Client: What are we binding, and how does the starting design sit on it?

Consultant: The target is a bacterial polymerase nucleotidyl transferase domain-containing protein, or possibly one domain of it. The binder is an antibody Fv, numbered sequentially along each chain. All structures and binding effects here are computed predictions, not laboratory measurements.

Client: The target sequence is MDWLTSEEIKAIGDFKKGVSHGLGENLKRLRLFGSKARGDYERESDLDVLVLVSERSYKIDRQITDVSADVMCEYLVRVSPFILTEEQYNMLKSLERRIIRDIEEEGVDL

The starting design is VH: QVQLQQSGAELVKPGASVKISCKASGYTFTGYFMNWVKQRPGKGLEWIGQIHPKNGDTNYNGKFKGKATLTADKSSSTAYMQFSSLTSEDSAVYFCARDKTKYYGMFGYWGQGTTLTVSS VL: DIQMTQTTSSLSASLGDRVSISCRASQDILYDLNWYQQKPDGTVKLLIHYALVLDSGVPSRFSGSGFGTDYSLTITNLEQEDIATYFCQQDHGSPLTFGAGTKLEIK

Predicted starting complex, target first:
């Protein structure tokens, strides 16, 4: 993560803490992906983060997006959660979807 | 300015109980977890547990469950840790520590420590 | 429980030196590691959180590095005020656990 700014690293850390606290055992994986994981970012690119959960609901999605909003308010850094259940992730992986290959090949576990 | 002021040193007999206080100032007491940490010479630091003063929710290190009781008084902005059935192994310096953020695990502010000596 | 191992219990260095203190976790903790400084008078201060992030007001000669199970605290241009014991601590799992500490002395 040497190419990320100090604020971006703080934002990632706080996002992880907030989502981990809110979701507990429902949270299965957090993984940075996209341009910021590759180091080929545009100046104002979002931090794209896979949020892998065991169950998904409106309440769970809201908990995750509330944390991303808190991080934006604190650091002026936009974290864009990509929320999937384990079942959805495995389905997309079995279909060899480009987004899953990018996450697995280029991503950084958080 | 965040300050955590702990109660003074205690000298007690084995089998007794003791209650150590941690008075907080300079921030919204109910907004952050308060943690307790034990330090014995040569044993390093041990996390005892934490309390959220807003609702009294606690998480304990299983090693200290049944030994330590954490409470908080919102009206005085004071956290407490009570030990029961003291033994010589409880002789240590005890710290209160506030989490840096509203999320727990990063101890951003520390009290001065309270020395507990359990001696027969 | 996640065990945190600091294999070096004490080290001596000269003023102006560069020193590194190692910390190993018994499992991958995914950067969930903090560093603390305890001065000889007993006062404790957070130096680094999330393995890499310098806490507010901490001199830039301190830095954190590592990933997975292996982490380090590096101090450059060592100063007299850096005489202390340094602890790592994981906040990846419960219970929260600390390393045994590394005492830094200036010769």
């Amino acid at each position: 993560m040497d190419w990320l700014t100090s604020e971006e690293i703080k934002a990632i850390g706080d996002f992880k803490k907030g989502v981990s606290h809110g979701l507990g055992e429902n949270l299965k994986r957090l993984r940075l992906f996209g341009s910021k994981a590759r180091g080929d970012y545009e100046r104002e690119s979002d931090l794209d983060v896979l949020v892998l959960v065991s169950e998904r609901s409106y309440k769970i999605d809201r908990q995750i997006t509330d944390v991303s909003a808190d991080v934006m308010c604190e650091y002026l850094v936009r974290v864009s959660p990509f929320i999937l259940t384990e079942e959805q992730y495995n389905m997309l992986k079995s279909l060899e979807r480009r987004i899953i290959r990018d996450i697995e090949e280029e991503g950084v576990d958080l | 300015q965040v300050q955590l002021q702990q109660s003074g040193a205690e000298l007690v007999k084995p089998g007794a109980s003791v209650k150590i206080s941690c008075k907080a100032s300079g921030y919204t007491f109910t907004g952050y977890f308060m943690n307790w940490v034990k330090q014995r010479p040569g044993k390093g630091l041990e996390w005892i547990g934490q309390i959220h003063p807003k609702n009294g929710d606690t998480n304990y290190n299983g090693k200290f469950k049944g030994k330590a009781t954490l409470t908080a008084d919102k009206s005085s902005s004071t956290a407490y840790m009570q030990f029961s059935s003291l033994t010589s192994e409880d002789s240590a310096v005890y710290f209160c520590a506030r989490d840096k953020t509203k999320y727990y695990g990063m101890f951003g502010y520390w009290g001065q420590g309270t020395t507990l000596t359990v001696s027969s | 429980d996640i065990q945190m191992t600091q294999t070096t219990s004490s080290l001596s260095a000269s003023l102006g030196d560069r020193v590194s203190i190692s910390c190993r976790a018994s499992q991958d903790i995914l950067y969930d590691l903090n560093w603390y400084q305890q001065k000889p008078d007993g006062t404790v201060k957070l130096l680094i959180h999330y393995a890499l992030v310098l806490d507010s007001g901490v001199p830039s000669r301190f830095s954190g590095s590592g990933f997975g199970t292996d982490y380090s605290l590096t101090i450059t241009n060592l100063e007299q005020e850096d005489i202390a014991t340094y602890f790592c601590q994981q906040d990846h799992g419960s219970p929260l656990t600390f390393g045994a500490g590394t005492k830094l002395e200036i010769k």

Consultant: The Fv lies along a helix near the target's N-terminus. VL Y50, L52 and V53 cover the target's I9 to K16 stretch, while VH Y103 rests against K17, G18 and H21. VL D32 and D91 form salt bridges with target K16 and K17, respectively. VL L30 and Y31 reach the target's chain ends.

Client: What does D to G at position 91, in VL CDR3, do?

Consultant: Predicted binding is improved, making this the running best. The salt bridge to target K17 gives way to a backbone hydrogen bond. VL D32 switches from target K16 to K17, and VH Y104 gains a backbone hydrogen bond to K17. Removing the side chain may let the loops settle around that lysine.

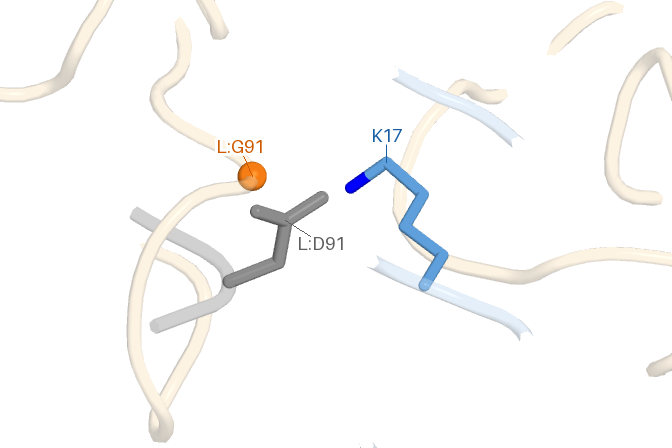
D to G at VL position 91 beside target K17, with the old side chain gray, the new orange and target residues blue. The close-ups each come from a single predicted structure, whose polar contacts are dashed; some don't hold up in repeat predictions, and the text doesn't count them.

Client: Next, in VH, F to L at position 33 in CDR1 and Y to L at position 103 in CDR3?

Consultant: The predicted effect is strongly negative, and no reliable binding arrangement emerges. In the running best, F33 touches target H21, and Y103 covers D14, K17 and G18. Leucines may be poor substitutes for flat rings here, though either edit could be responsible.

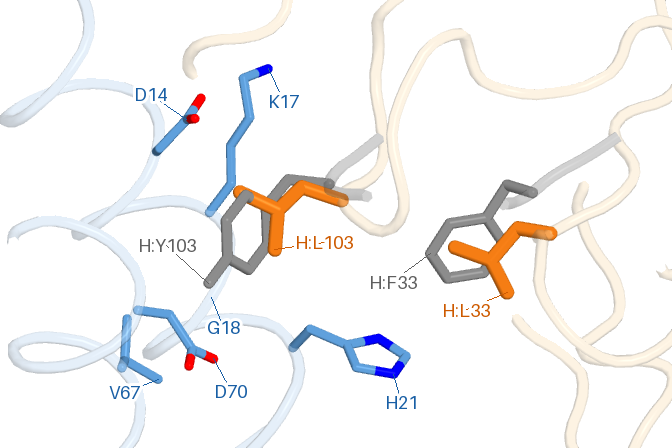
F to L at VH position 33 and Y to L at 103, with target D14, K17, G18 and H21.

Client: And D to L at position 32, in VL CDR1?

Consultant: A large predicted loss, with no dependable placement on the target. Leucine is about aspartate's size but cannot make its salt bridge to target K17, so the charge probably matters.

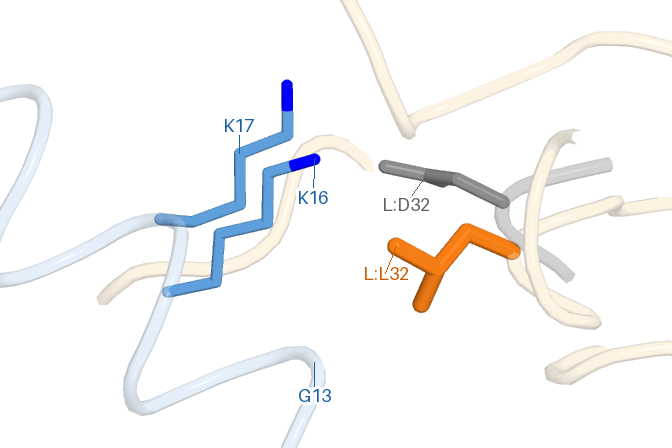
D to L at VL position 32, with target G13, K16 and K17.

Client: What about Y to M at position 104 in VH CDR3, with Y to L at position 50 in VL CDR2?

Consultant: Predicted binding is greatly reduced, and the complex becomes uncertain. Y104 lies against target K17. Y50 spans I9, K10, G13 and K17 and hydrogen-bonds to D14. Both replacements lack the ring and hydroxyl, and this step cannot apportion the cost.

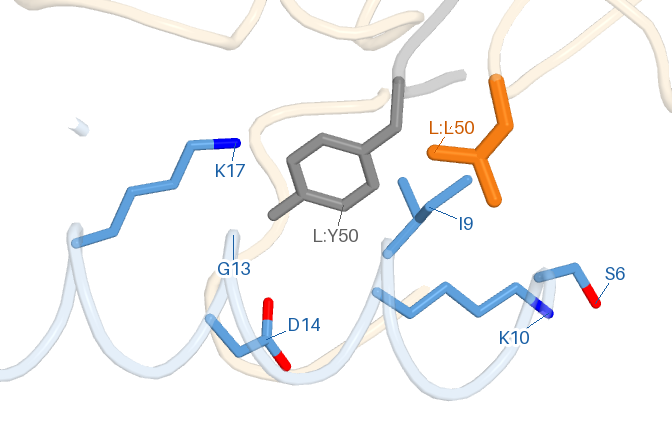
Y to L at VL position 50, with target I9, K10, G13, D14 and K17.

Client: In VL, Y to F at position 31 in CDR1 and L to F at position 96 in CDR3?

Consultant: A large predicted gain, and both edits join the running best. Y31 touches just target M1, whereas F31 also reaches I9, I12 and G13. Shedding the hydroxyl plausibly lets the ring settle into this hydrophobic patch, although VL G91 loses its hydrogen bond to target K17. Position 96 has no consistent target contact either way, but could contribute indirectly.

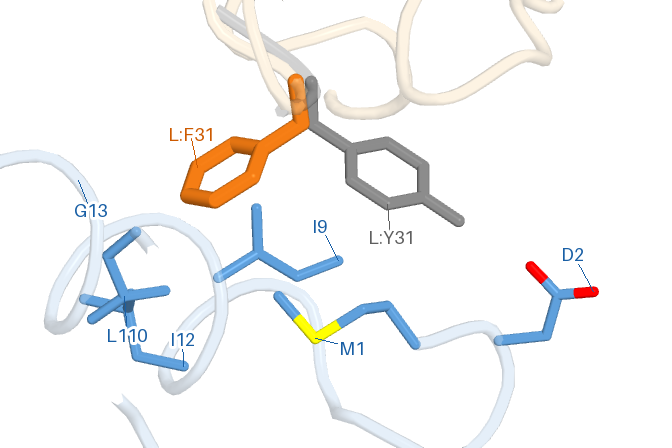
Y to F at VL position 31, with target M1, I9, I12 and G13.

Client: How about Y to M at position 50 and V to A at position 53, both in VL CDR2?

Consultant: The predicted effect is sharply negative, leaving no trustworthy model of the complex. Methionine cannot reproduce Y50's hydrogen bonds to target G13 and D14, and alanine offers less surface than V53 does to S6 and K10. Either could matter.

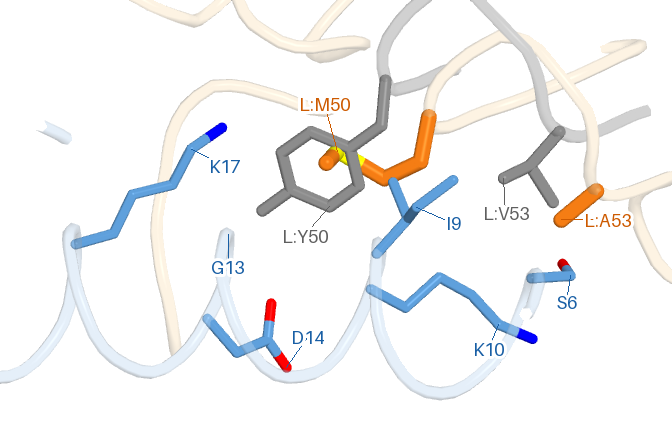
Y to M at VL position 50 and V to A at 53, with target S6, K10, G13 and D14.

Client: What happens with T to R at position 101, in VH CDR3?

Consultant: Predicted binding is much reduced. Threonine only grazes target D14 and Y75, while arginine forms a salt bridge with D14 and a hydrogen bond to Y75. However, it brings positive charge near target K10, and VH Y104 and VL Y50 lose some packing. Repulsion and displacement may outweigh the new bonds.

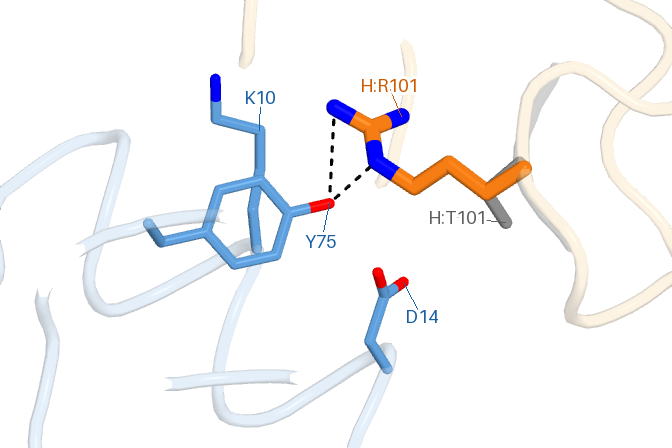
T to R at VH position 101, with target K10, D14 and Y75.

Client: And Y to R at position 103 in VH, with Y to I at position 50 in VL?

Consultant: The predicted loss is large, and the Fv finds no convincing position. Both rings lining the target helix around D14 and K17 disappear together. Isoleucine's side chain cannot hydrogen-bond, and arginine might be repelled by K17, but neither effect is isolated.

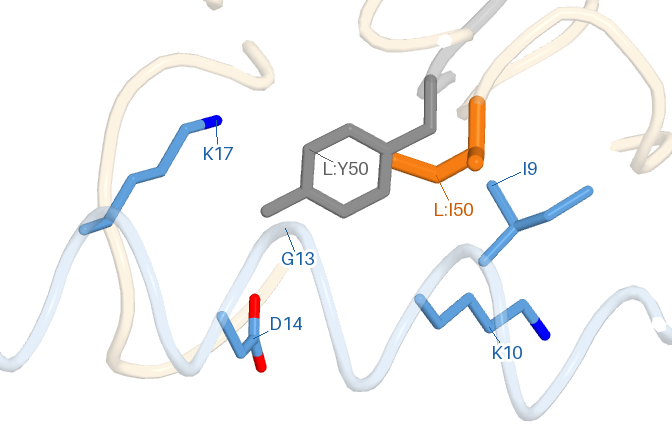
Y to I at VL position 50, with target I9, K10, G13, D14 and K17.

Client: Suppose we take Y to L at position 103 in VH, with G to D at position 91 in VL?

Consultant: Again the predicted effect is strongly negative, with the arrangement unresolved. This removes the ring over target G18 and restores an aspartate where glycine just brushes K17. Earlier steps cast suspicion on both edits.

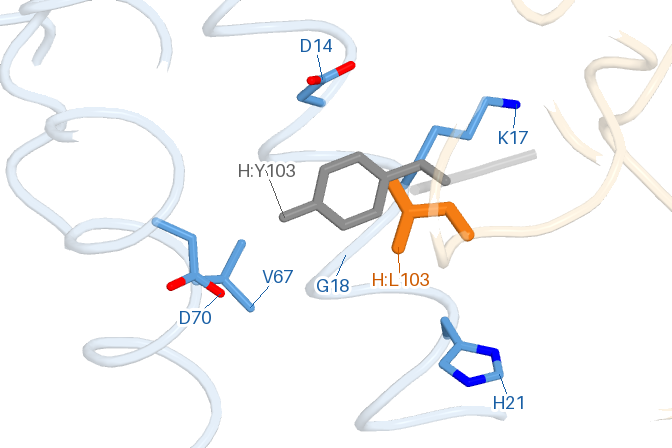
Y to L at VH position 103, with target D14, K17 and G18.

Client: What about Y to R at position 50 in VL, alone?

Consultant: Predicted binding is heavily reduced. Arginine still touches target K10 and forms a salt bridge with D14, but gives up tyrosine's contacts with I9, G13 and K17. VL F31, H49 and V53 also lose contacts. A salt bridge apparently cannot replace the ring's broad fit.

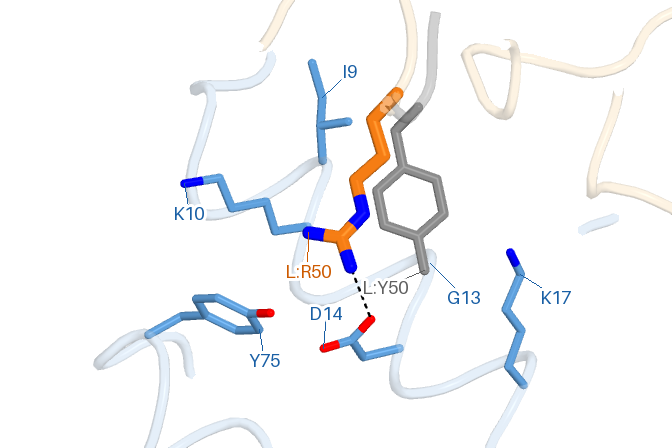
Y to R at VL position 50, with target I9, K10, G13, D14 and K17.

Client: In VL CDR3, G to I at position 91 and H to R at position 92?

Consultant: A large predicted loss, without a credible docked structure. Isoleucine may crowd target K17, and arginine puts positive charge where histidine hydrogen-bonds to target K16. Both explanations are plausible.

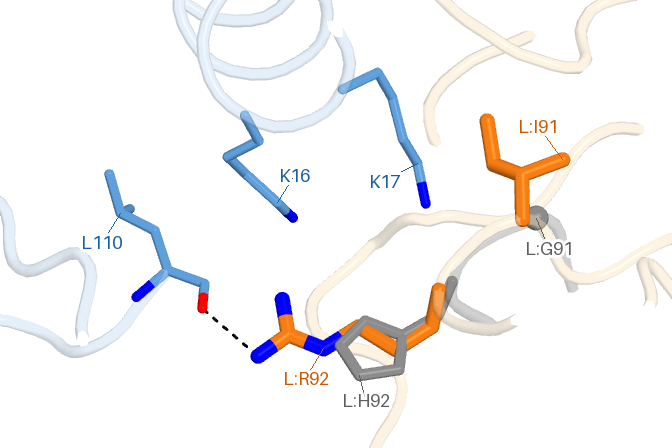
G to I at VL position 91 and H to R at 92, with target K16 and K17.

Client: And L to R at position 52, in VL CDR2?

Consultant: The predicted effect is positive, so this becomes the running best. Arginine keeps leucine's contact with target I9 and adds hydrogen bonds to the backbone of D2 and L4. A polar residue may suit this spot beside the target's N-terminal loop.

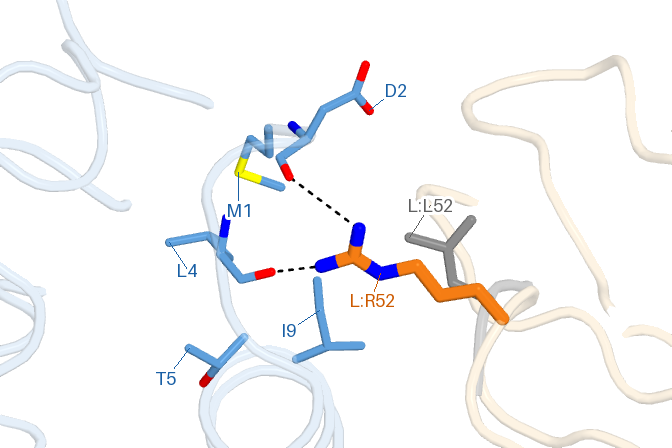
L to R at VL position 52, with target D2, L4 and I9.

Client: In VH CDR3, T to N at position 101 and K to N at position 102?

Consultant: Predicted binding is greatly reduced. N101 gains a hydrogen bond to target D14, but N102 loses lysine's packing and salt bridge with D70, on another target helix. That lost charge pair is a likely cause, though position 101 may share the cost.

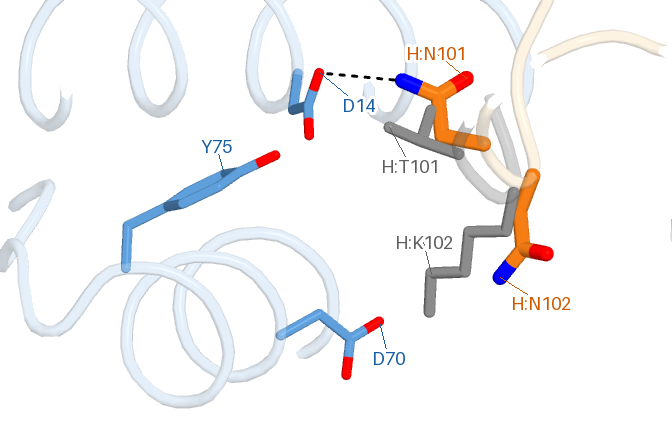
T to N at VH position 101 and K to N at 102, with target D14 and D70.

Client: What of L to V at position 30 and H to E at position 92, in VL CDR1 and CDR3?

Consultant: A predicted gain, and both enter the running best. Valine keeps the contact with target L110, while glutamate turns a hydrogen bond with K16 into a salt bridge. VL V53 also picks up target I9, and VL framework F67 picks up V108. Charge pairing may explain the gain, but the edits are not separated.

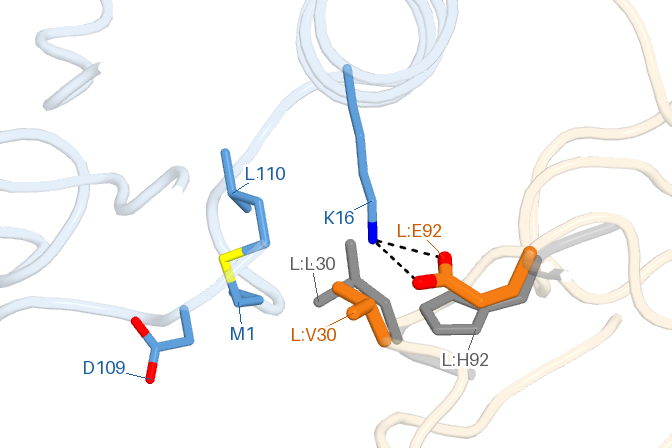
L to V at VL position 30 and H to E at 92, with target K16 and L110.

Client: And Y to W at position 103 in VH?

Consultant: Predicted binding is essentially unchanged, so the running best keeps tyrosine. Tryptophan preserves the contacts with target D14, K17 and G18 and adds H21. Either ring seems to serve.

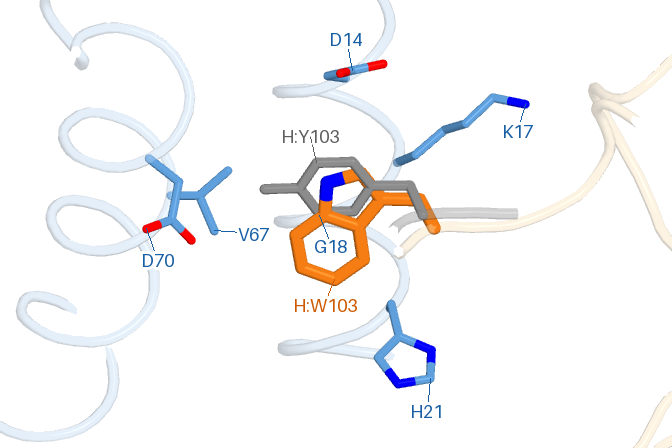
Y to W at VH position 103, with target D14, K17, G18 and H21.

Client: How does R to S at position 52 in VL fare?

Consultant: The predicted effect is about neutral, and arginine stays. Serine loses the hydrogen bonds to the backbone of target M1, D2 and L4 and scarcely reaches I9. Those bonds therefore look dispensable, and contacts alone do not explain arginine's earlier gain.

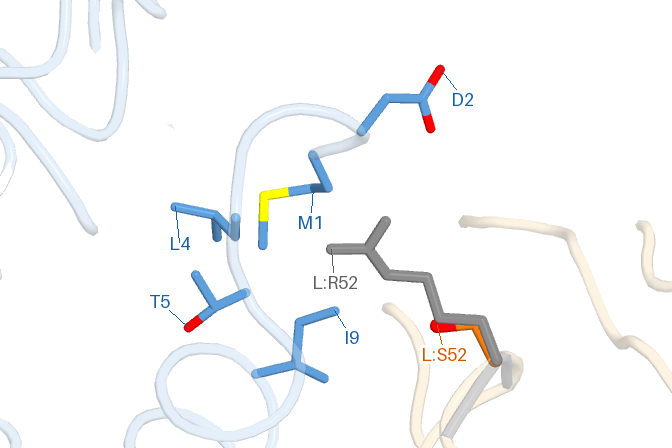
R to S at VL position 52, with target M1, D2, L4 and I9.

Client: And G to Y at position 105 in VH CDR3, with R to P at position 52 in VL?

Consultant: The predicted loss is large. Y105, like glycine, only skims target K17. Proline drops the bonds to the target's N-terminal loop, but so does serine, at no evident cost. VL F67 also loses target V108. Either edit might strain its loop, though the contacts do not settle the cause.

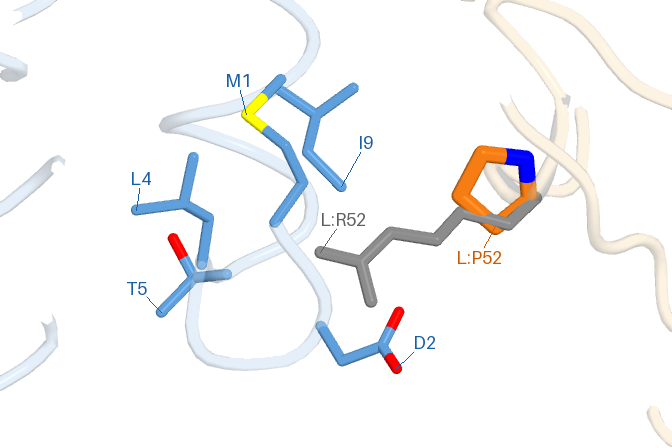
R to P at VL position 52, with target M1, D2, L4 and I9.

Client: Which design is best overall?

Consultant: The running best carries VL V30, F31, R52, G91, E92 and F96, with VH unchanged. Its interface is confidently modelled, and predicted binding is much improved over the start.

Its sequence is VH: QVQLQQSGAELVKPGASVKISCKASGYTFTGYFMNWVKQRPGKGLEWIGQIHPKNGDTNYNGKFKGKATLTADKSSSTAYMQFSSLTSEDSAVYFCARDKTKYYGMFGYWGQGTTLTVSS VL: DIQMTQTTSSLSASLGDRVSISCRASQDIVFDLNWYQQKPDGTVKLLIHYARVLDSGVPSRFSGSGFGTDYSLTITNLEQEDIATYFCQQGEGSPFTFGAGTKLEIK

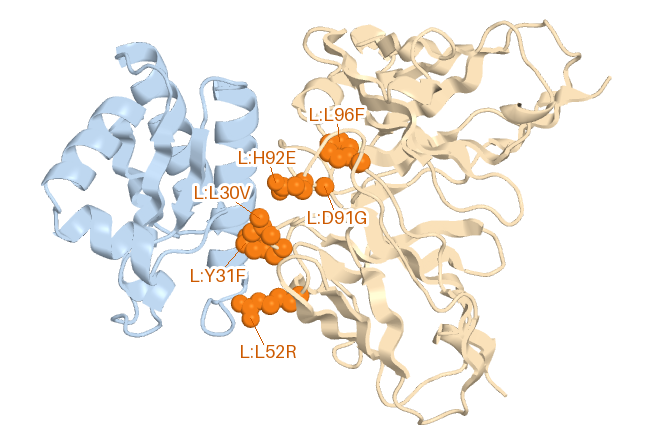
The final complex, with the target pale blue, the binder pale orange and changed side chains as orange spheres.

Client: So what does this target want from a binder?

Consultant: The predictions favor aromatic rings along its helix: tyrosine at VL 50 over G13 and D14, and tyrosine or tryptophan at VH 103 over G18. They favor aspartate at VL 32 for target K17 and glycine at VL 91 beside it. At VL 52, arginine and serine fare alike.

From paired edits, they more tentatively favor phenylalanine at VL 31 for the M1, I9 and I12 patch, glutamate at VL 92 for K16, lysine at VH 102 for D70, and keeping VH Y104 against K17.

They argue against replacing the central rings with aliphatic or charged side chains, removing the acid at VL 32, or placing arginine at VH 101 near target K10, even when a new salt bridge forms.